The target was proline reductase from Bacillota, and the starting design was a 70-residue minibinder. The site combined a lysine-rich helix, the end of a second helix and an exposed strand edge, with leucine and methionine side chains providing a nonpolar surface alongside the strand.

Target sequence: MKVVLLFDQTQAGLGGKENPMLPLGGKNMGIGAYNMLEPFLKKQDASVIATLYCGDGFYLENKEDVTKKIAGMVKKMSPDVVIAAPSYNYEGYAKMCAEVGIFIEEKVNIPVVTAMSTECDSVISAYKDKITIVKMPKKGGTGLTDSLDHICQLAGLKARNDNLEEFKNSFCY

Starting binder sequence: SVERLQRLWDEIRDDAAFDEAIELLEAAPPPPPEPGGEWSFDDFLSAVFGGSPVDEDALDALERAVEAAR

The predicted pose of the binder on its target:
């Protein structure tokens, strides 16, 4: 299956808190956090065709523009699924993932996976009924490896249009 | 031109204009990706059309949709 990754500056490996204004861009390969996802993507027979990235600060200042451009690129690339994860406790990135993900699912009909910890409670409360959000452990908690596997399992289920009810009950908010 | 599409994309305000832009983009074949290169949205559009002229009738339709949303 074909995957597009959606990352902030941190997950892309293009800086951290010092680079929140990274402009929207892309690369035709997996980068950054892809390395942690790769074993679990392989279990799903998934190939990353591109990584899209945008600083979480840049997104917050340019929401409509960033959302439309990401949606256009995703539509043109036609992946089977977009992985807008892992957000962990990064609320700005979690917000971008949920809001852009909802727009992609509603406007271009490509499934999106999001994932974040309970530390992003405002994003979870606002969006859990509009997009599927995988549970991730809090900072310093256990089960990180399992949550990365769950992200990729959900990507596989959504890409195949499999029933999600049991997975959502077990691993999503 | 691709530059005209790049400018019009920045002016999309509603679903009708977005749908016109998507139709225009979908009419072009997918670009071959360049290995290892980082690119902008404008670079992505340029790659999609390969430096070839964008359909001017399609651009006129997009412009009308953009203006109708104002």
């Amino acid at each position: 299956m074909k995957v597009v990754l959606l990352f902030d500056q941190t997950q892309a490996g293009l800086g951290g808190k010092e680079n929140p204004m990274l402009p929207l861009g892309g690369k035709n390969m997996g980068i950054g956090a892809y390395n942690m996802l790769e074993p679990f993507l392989k279990k799903q027979d998934a190939s990353v065709i591109a990584t899209l990235y945008c600083g979480d600060g840049f997104y917050l200042e340019n929401k409509e523009d960033v959302t439309k451009k990401i949606a256009g690129m995703v539509k043109k690339m036609s992946p089977d699924v977009v992985i807008a994860a892992p957000s962990y406790n990064y609320e700005g990135y979690a917000k971008m993932c949920a809001e852009v993900g909802i727009f992609i699912e509603e406007k271009v009909n490509i499934p999106v996976v999001t994932a974040m910890s309970t530390e992003c409670d405002s994003v979870i409360s606002a969006y859990k009924d509009k997009i599927t959000i995988v549970k991730m452990p809090k900072k310093g908690g256990t089960g990180l490896t399992d949550s990365l596997d769950h992200i990729c399992q959900l990507a596989g289920l959504k890409a195949r249009n499999d029933n999600l009810e049991e997975f959502k009950n077990s691993f999503c908010y | 031109s691709v530059e005209r599409l790049q400018r019009l994309w920045d002016e999309i305000r509603d679903d009708a204009a977005f749908d016109e832009a998507i139709e225009l983009l979908e009419a072009a074949p997918p670009p071959p990706p360049e290995p290892g290169g980082e690119w902008s949205f404008d670079d992505f559009l340029s790659a999609v059309f390969g430096g070839s002229p964008v359909d001017e009738d399609a651009l006129d339709a997009l412009e009308r949709a953009v203006e109708a949303a104002r």

Nothing here was measured experimentally; all structures and binding effects were computational predictions.

At the start, the binder's W9, F18, I22 and L25 lay along the target helix from K68 to K76, while its D10 and D15 formed salt bridges with target K69 and K107. Binder W39, on a short strand, paired its backbone with target G26. From the binder's third helix, F41, F44 and V48 together covered target K69, M73, K76 and M77. Each round mutated the best binder so far, called the parent.

Round 1 introduced P29->G/P33->L, and the complex was predicted to be tighter than with the starting design. Both positions lay in the loop leading to the binder's strand, where the prolines had only grazed the target. G29 now made a backbone hydrogen bond to target K76, and L33 rested against target M77. Binder P31 also reached M77, and P32 and G37 gained backbone bonds to target N28, although I12 and W39 gave up some contacts. Removing two rigid prolines may have let the loop settle onto the surface, but neither mutation was tested alone. Both were carried forward.

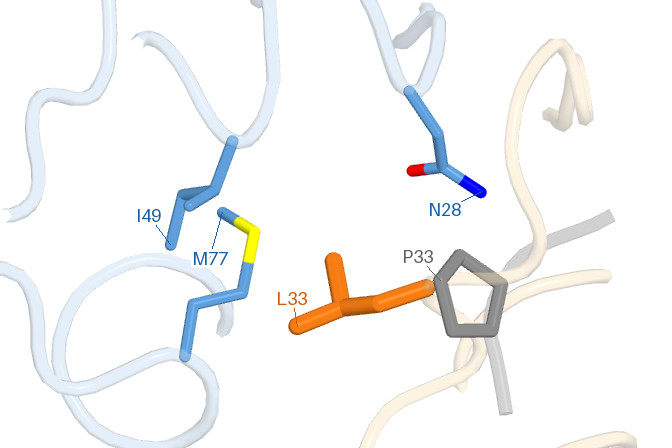
P33->L beside target N28, I49 and M77, with the old side chain in gray, the new one in orange and target residues in blue. The close-ups each come from a single predicted structure, whose polar contacts are dashed; some don't hold up in repeat predictions, and the text doesn't count them.

With R13->L in round 2, modelled binding appeared diminished. The arginine, in the loop after the binder's first helix, had no steady target contact. Leucine only brushed target K68, and binder I12 regained a backbone bond to that lysine. These contacts did not explain the loss, and the parent was retained.

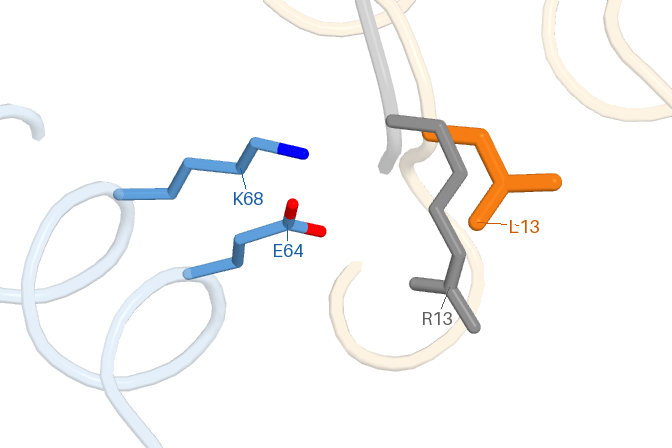
R13->L with target E64 and K68.

Round 3 looked at E26->K, and the prediction was essentially no change in binding. The glutamate, on the binder's second helix, had rested against target K75. The new lysine merely skimmed target K76, and binder L25 lost its packing on that residue. Tolerance of a charge reversal beside two lysines suggested that this side chain contributed little. The mutation was not kept.

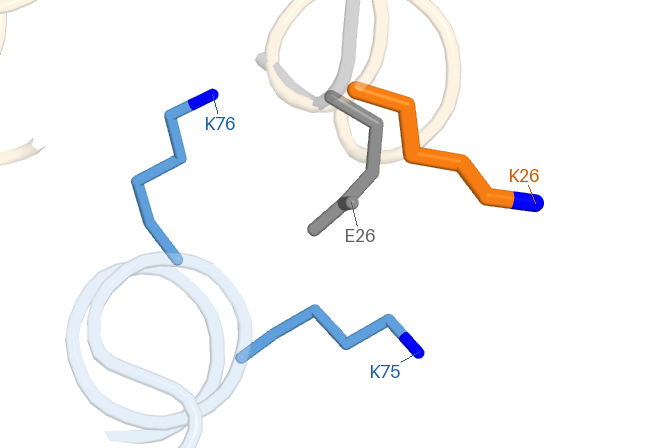
E26->K with target K75 and K76.

The complex bearing F18->D/L25->R, in round 4, was predicted to be far looser than with the parent. On the binder's second helix, F18 had nestled among target K68, A71, F103 and V108, while L25 had covered target G72 and K76. The variant could not be placed reliably, so its contacts were unknown. Putting charges into nonpolar packing sites was probably costly, though the blame could not be divided. Both mutations were dropped.

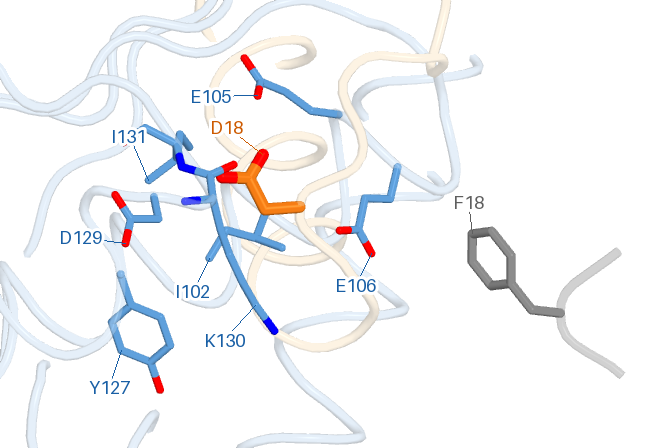
F18->D, with the variant overlaid on the parent's pose and target I102, E105, E106, Y127, D129, K130 and I131 drawn.

In the presence of S40->N, in round 5, computed binding appeared unaffected. The serine, between the binder's strand and third helix, had lightly touched target L24, and asparagine added only a glancing contact with target G25. Either small polar residue seemed adequate at this edge, and the parent stood.

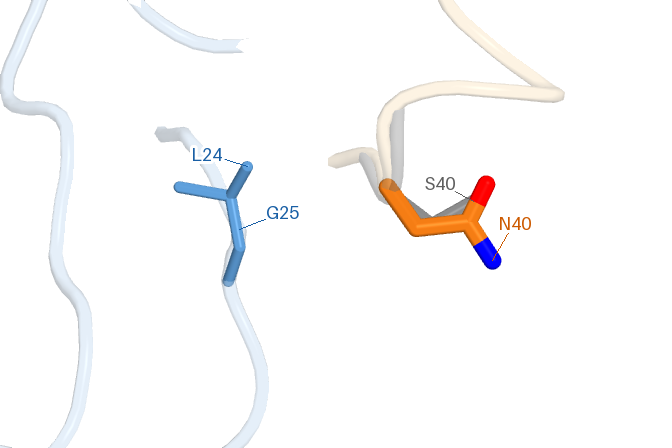
S40->N with target L24 and G25.

Round 6 tested G37->D/W39->N, which was predicted to reduce binding sharply. In the parent's strand, G37 had paired with the backbone of target N28. W39 had paired with target G26, hydrogen-bonded to N28 and lain against L52 and M73. No dependable pose emerged for the variant. Asparagine probably could not replace the broad nonpolar face of tryptophan, and aspartate may have disturbed the strand pairing. Neither was adopted.

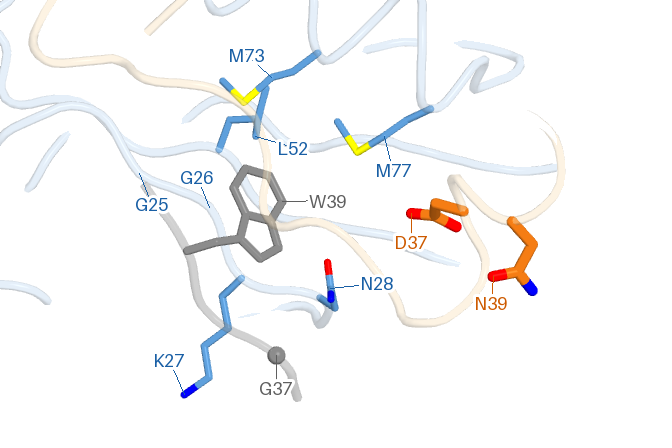
G37->D/W39->N overlaid on the parent's pose, with target G25 to N28, L52, M73 and M77.

Round 7 combined D10->H/E26->Y/G37->D/F41->Y, and the modelled complex was much looser than the parent's. Binder D10 had formed a salt bridge with target K69, despite the like charge of target D65 nearby. Binder E26 had leaned on target K75, G37 had paired with target N28, and F41 had covered target K69 and M73. The variant's placement was uncertain. Losing a charge or burying a hydroxyl could have hurt, as could the G37->D shared with round 6, but no cause was isolated. The set was discarded.

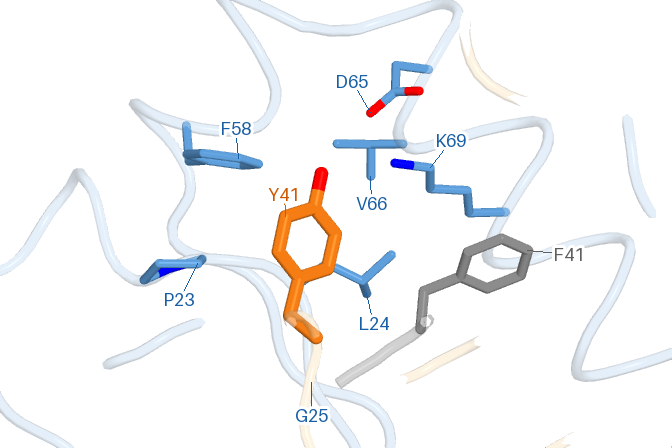
F41->Y overlaid on the parent's pose, with target P23, L24, G25, F58, D65, V66 and K69.

With E38->S in round 8, predicted binding seemed unchanged. The glutamate, in the binder's strand, had lain along target K27 and hydrogen-bonded to target Y53; serine kept only the hydrogen bond. Binder W39 gained packing on target K27 and N28, while L33 left target M77 and G37 lost its backbone pairing. Gains and losses may have cancelled, and the parent remained.

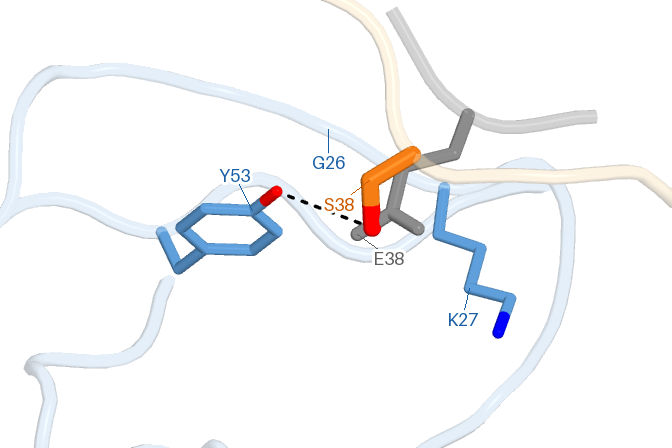
E38->S with target G26, K27 and Y53.

Round 9 examined G36->Y/G37->N, and the prediction was reduced binding. Tyrosine packed against target M29, which glycine had hardly reached, but N37 lacked the backbone pairing with target N28. Binder D15 and L33 also lost packing on target K107 and M77, and E38 lost its bond to target Y53. The added bulk on the strand apparently did not repay these losses, and the pair was set aside.

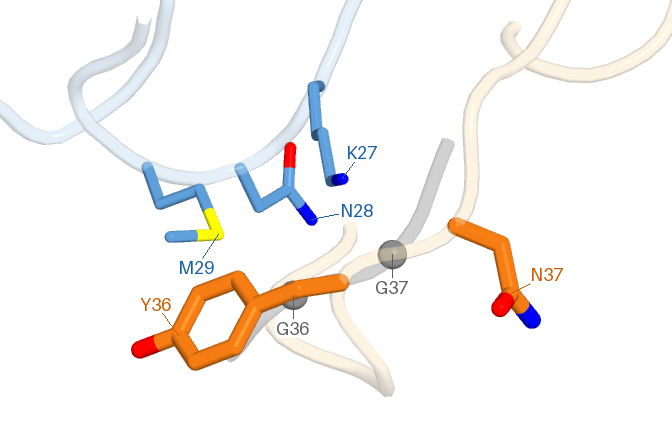
G36->Y/G37->N with target K27, N28 and M29.

The complex with E38->A, in round 10, was expected to be about as tight as the parent's. Alanine gave up both the packing on target K27 and the bond to target Y53. Binder G37 lost its pairing, while L33 reached target I49 and W39 gained target K27 and N28. Together with the serine result, this suggested that the glutamate was dispensable, though replacing it offered nothing. E38 stayed.

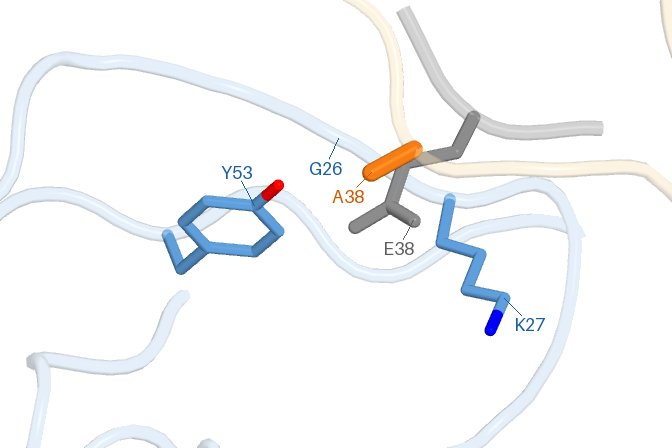
E38->A with target G26, K27 and Y53.

In the presence of F41->L, in round 11, computed binding appeared greatly diminished. The phenylalanine on the binder's third helix had sat against target K69 and M73, and the leucine variant had no trustworthy pose. Since leucine is also nonpolar, the site probably needed the ring's size or flat shape. F41 was retained.

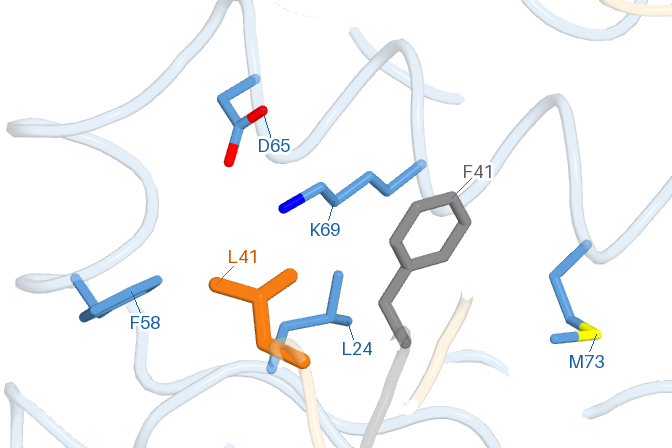
F41->L with target L24, F58, D65, K69 and M73.

Round 12 looked at W9->Q, which was predicted to weaken binding severely. From the binder's first helix, tryptophan had covered target K69 and G72 and hydrogen-bonded to the backbone of target K68. The variant could not be positioned with confidence. A helical glycine such as target G72 leaves room for a broad ring, and glutamine, although able to hydrogen-bond, presumably could not fill it. W9 was kept.

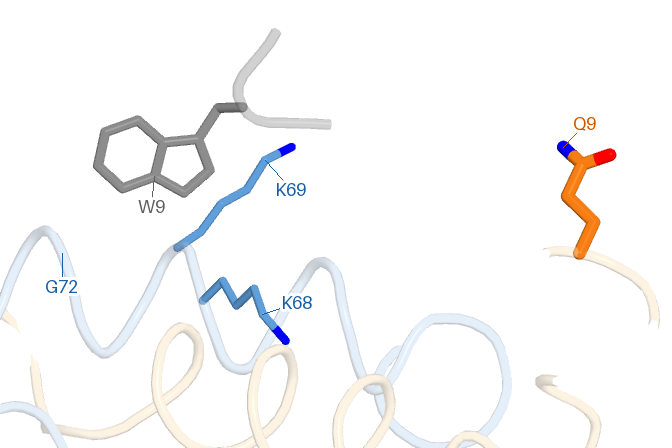
W9->Q overlaid on the parent's pose, with target K68, K69 and G72.

Round 13 brought G37->Q/W39->F, and the modelled complex was likely no different in strength from the parent's. F39 preserved the backbone pairing with target G26 and the packing on L52, and added K27, but lost M73 and the bond to N28. Q37 did not pair with target N28, and binder P32, L33 and E38 also lost contacts. A smaller aromatic ring thus seemed sufficient at position 39, but the parent was not replaced.

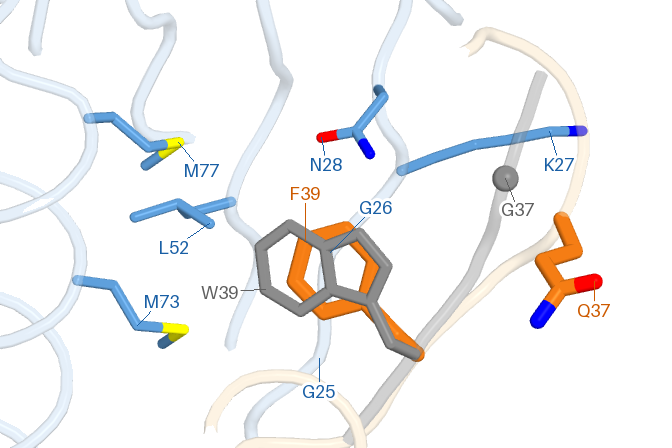
G37->Q/W39->F with target G25 to N28, L52, M73 and M77.

With E20->L in round 14, predicted binding appeared enhanced. Neither residue at this position on the binder's second helix touched the target steadily, so the contacts offered no explanation. Leucine may have stabilized the helix or eased repulsion within a very acidic binder. The mutation joined the parent.

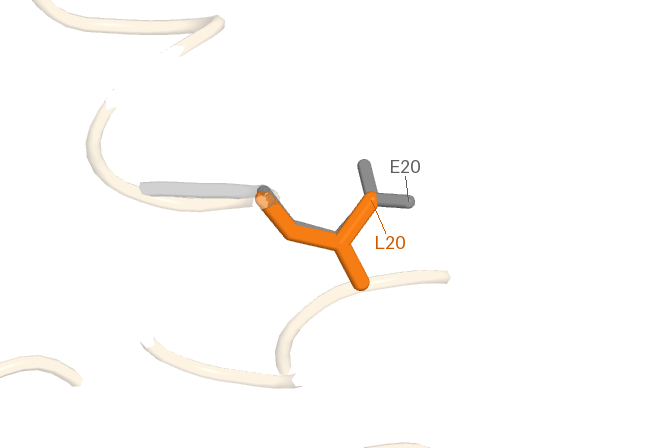
E20->L, with no target residue close enough to be drawn.

Round 15 tested G29->N, and the computed result was reduced binding. The loop glycine's backbone bond to target K76 gave way to a faint contact. Farther along, binder P32 and G37 lost their bonds to target N28, and E38 lost its bond to target Y53, although W39 gained target K27. Glycine's conformational freedom may have helped align both loop and strand, and it stayed in place.

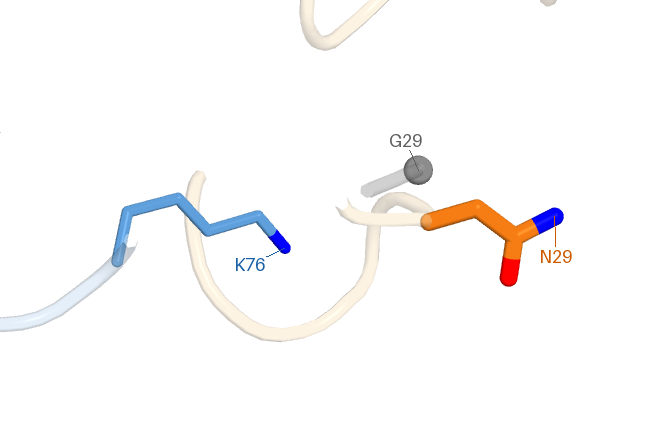
G29->N with target K76.

The complex bearing A28->G/G37->Q/W39->F/D42->N, in round 16, was predicted to be tighter than with the parent. In the binder's loop, G28 kept alanine's backbone bond to target K76, while L33 lost its packing on target M77. Position 42, on the third helix, had no steady contact before or after. Unlike in round 13, Q37 held the pairing with target N28, and F39 reached target M73 as well as G26, K27 and L52, though it lacked tryptophan's contacts with target N28 and M77. A more flexible loop or the altered charge may have helped the strand seat, but no single mutation could be credited. All four were carried forward.

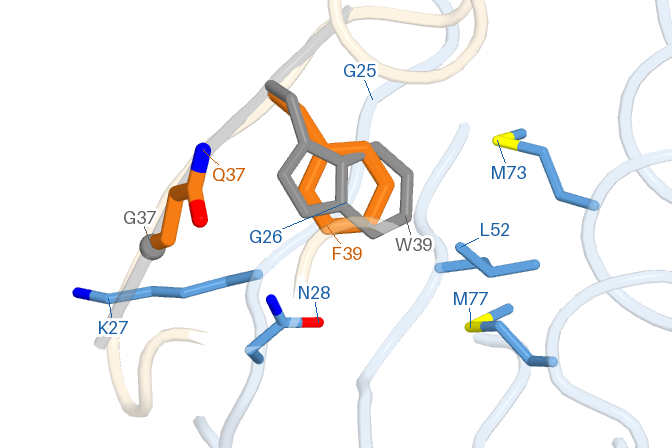
G37->Q/W39->F with target G25 to N28, L52, M73 and M77.

In the presence of A16->E, in round 17, modelled binding appeared unaffected. Neither side chain made steady target contact from this spot on the binder's second helix, so the added charge probably faced solvent. The mutation was not kept.

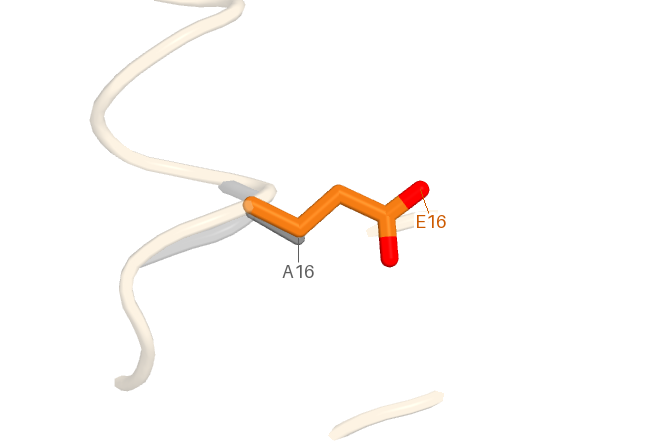
A16->E, with no target residue close enough to be drawn.

The best design came from round 16 and carried E20->L/A28->G/P29->G/P33->L/G37->Q/W39->F/D42->N. It was predicted to bind far better than the starting design, with a confidently modelled interface.

Final binder sequence: SVERLQRLWDEIRDDAAFDLAIELLEAGGPPPLEPGQEFSFNDFLSAVFGGSPVDEDALDALERAVEAAR

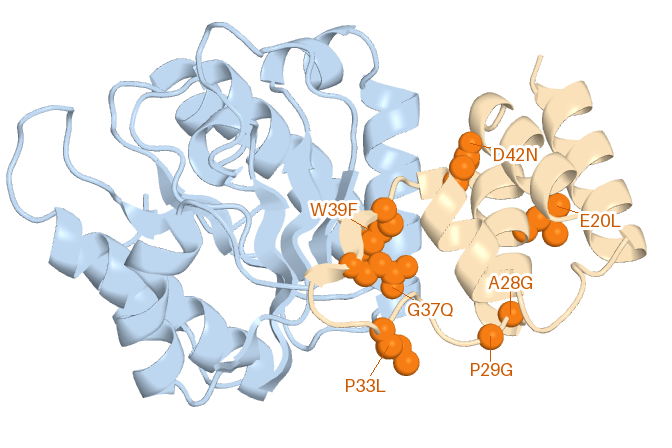
The final complex, with the target in pale blue, the binder in pale orange and side chains that differ from the start as orange spheres.

The predictions favored a binder that laid large nonpolar side chains against the target helix, covering its small residues, methionines and lysine stems. The clearest cases were tryptophan at binder position 9 and phenylalanine at 41, with F18 and L25 implicated as a pair. Binder I22, F44 and V48 extended that surface, and D10 and D15 supplied salt bridges, though none was tested alone. At the target's strand edge, the favored designs paired backbone with G26 and N28 and offered tryptophan or phenylalanine from binder position 39, with glycine at 29 in the connecting loop. Binder positions 16, 26, 38 and 40 tolerated the single mutations tried, while leucine was preferred at 20 and arginine at 13 without steady contact. The changes to avoid, on these predictions, were polar or charged replacements for the nonpolar anchors, leucine in place of the ring at 41, asparagine at 29 and, less certainly, aspartate or asparagine at 37.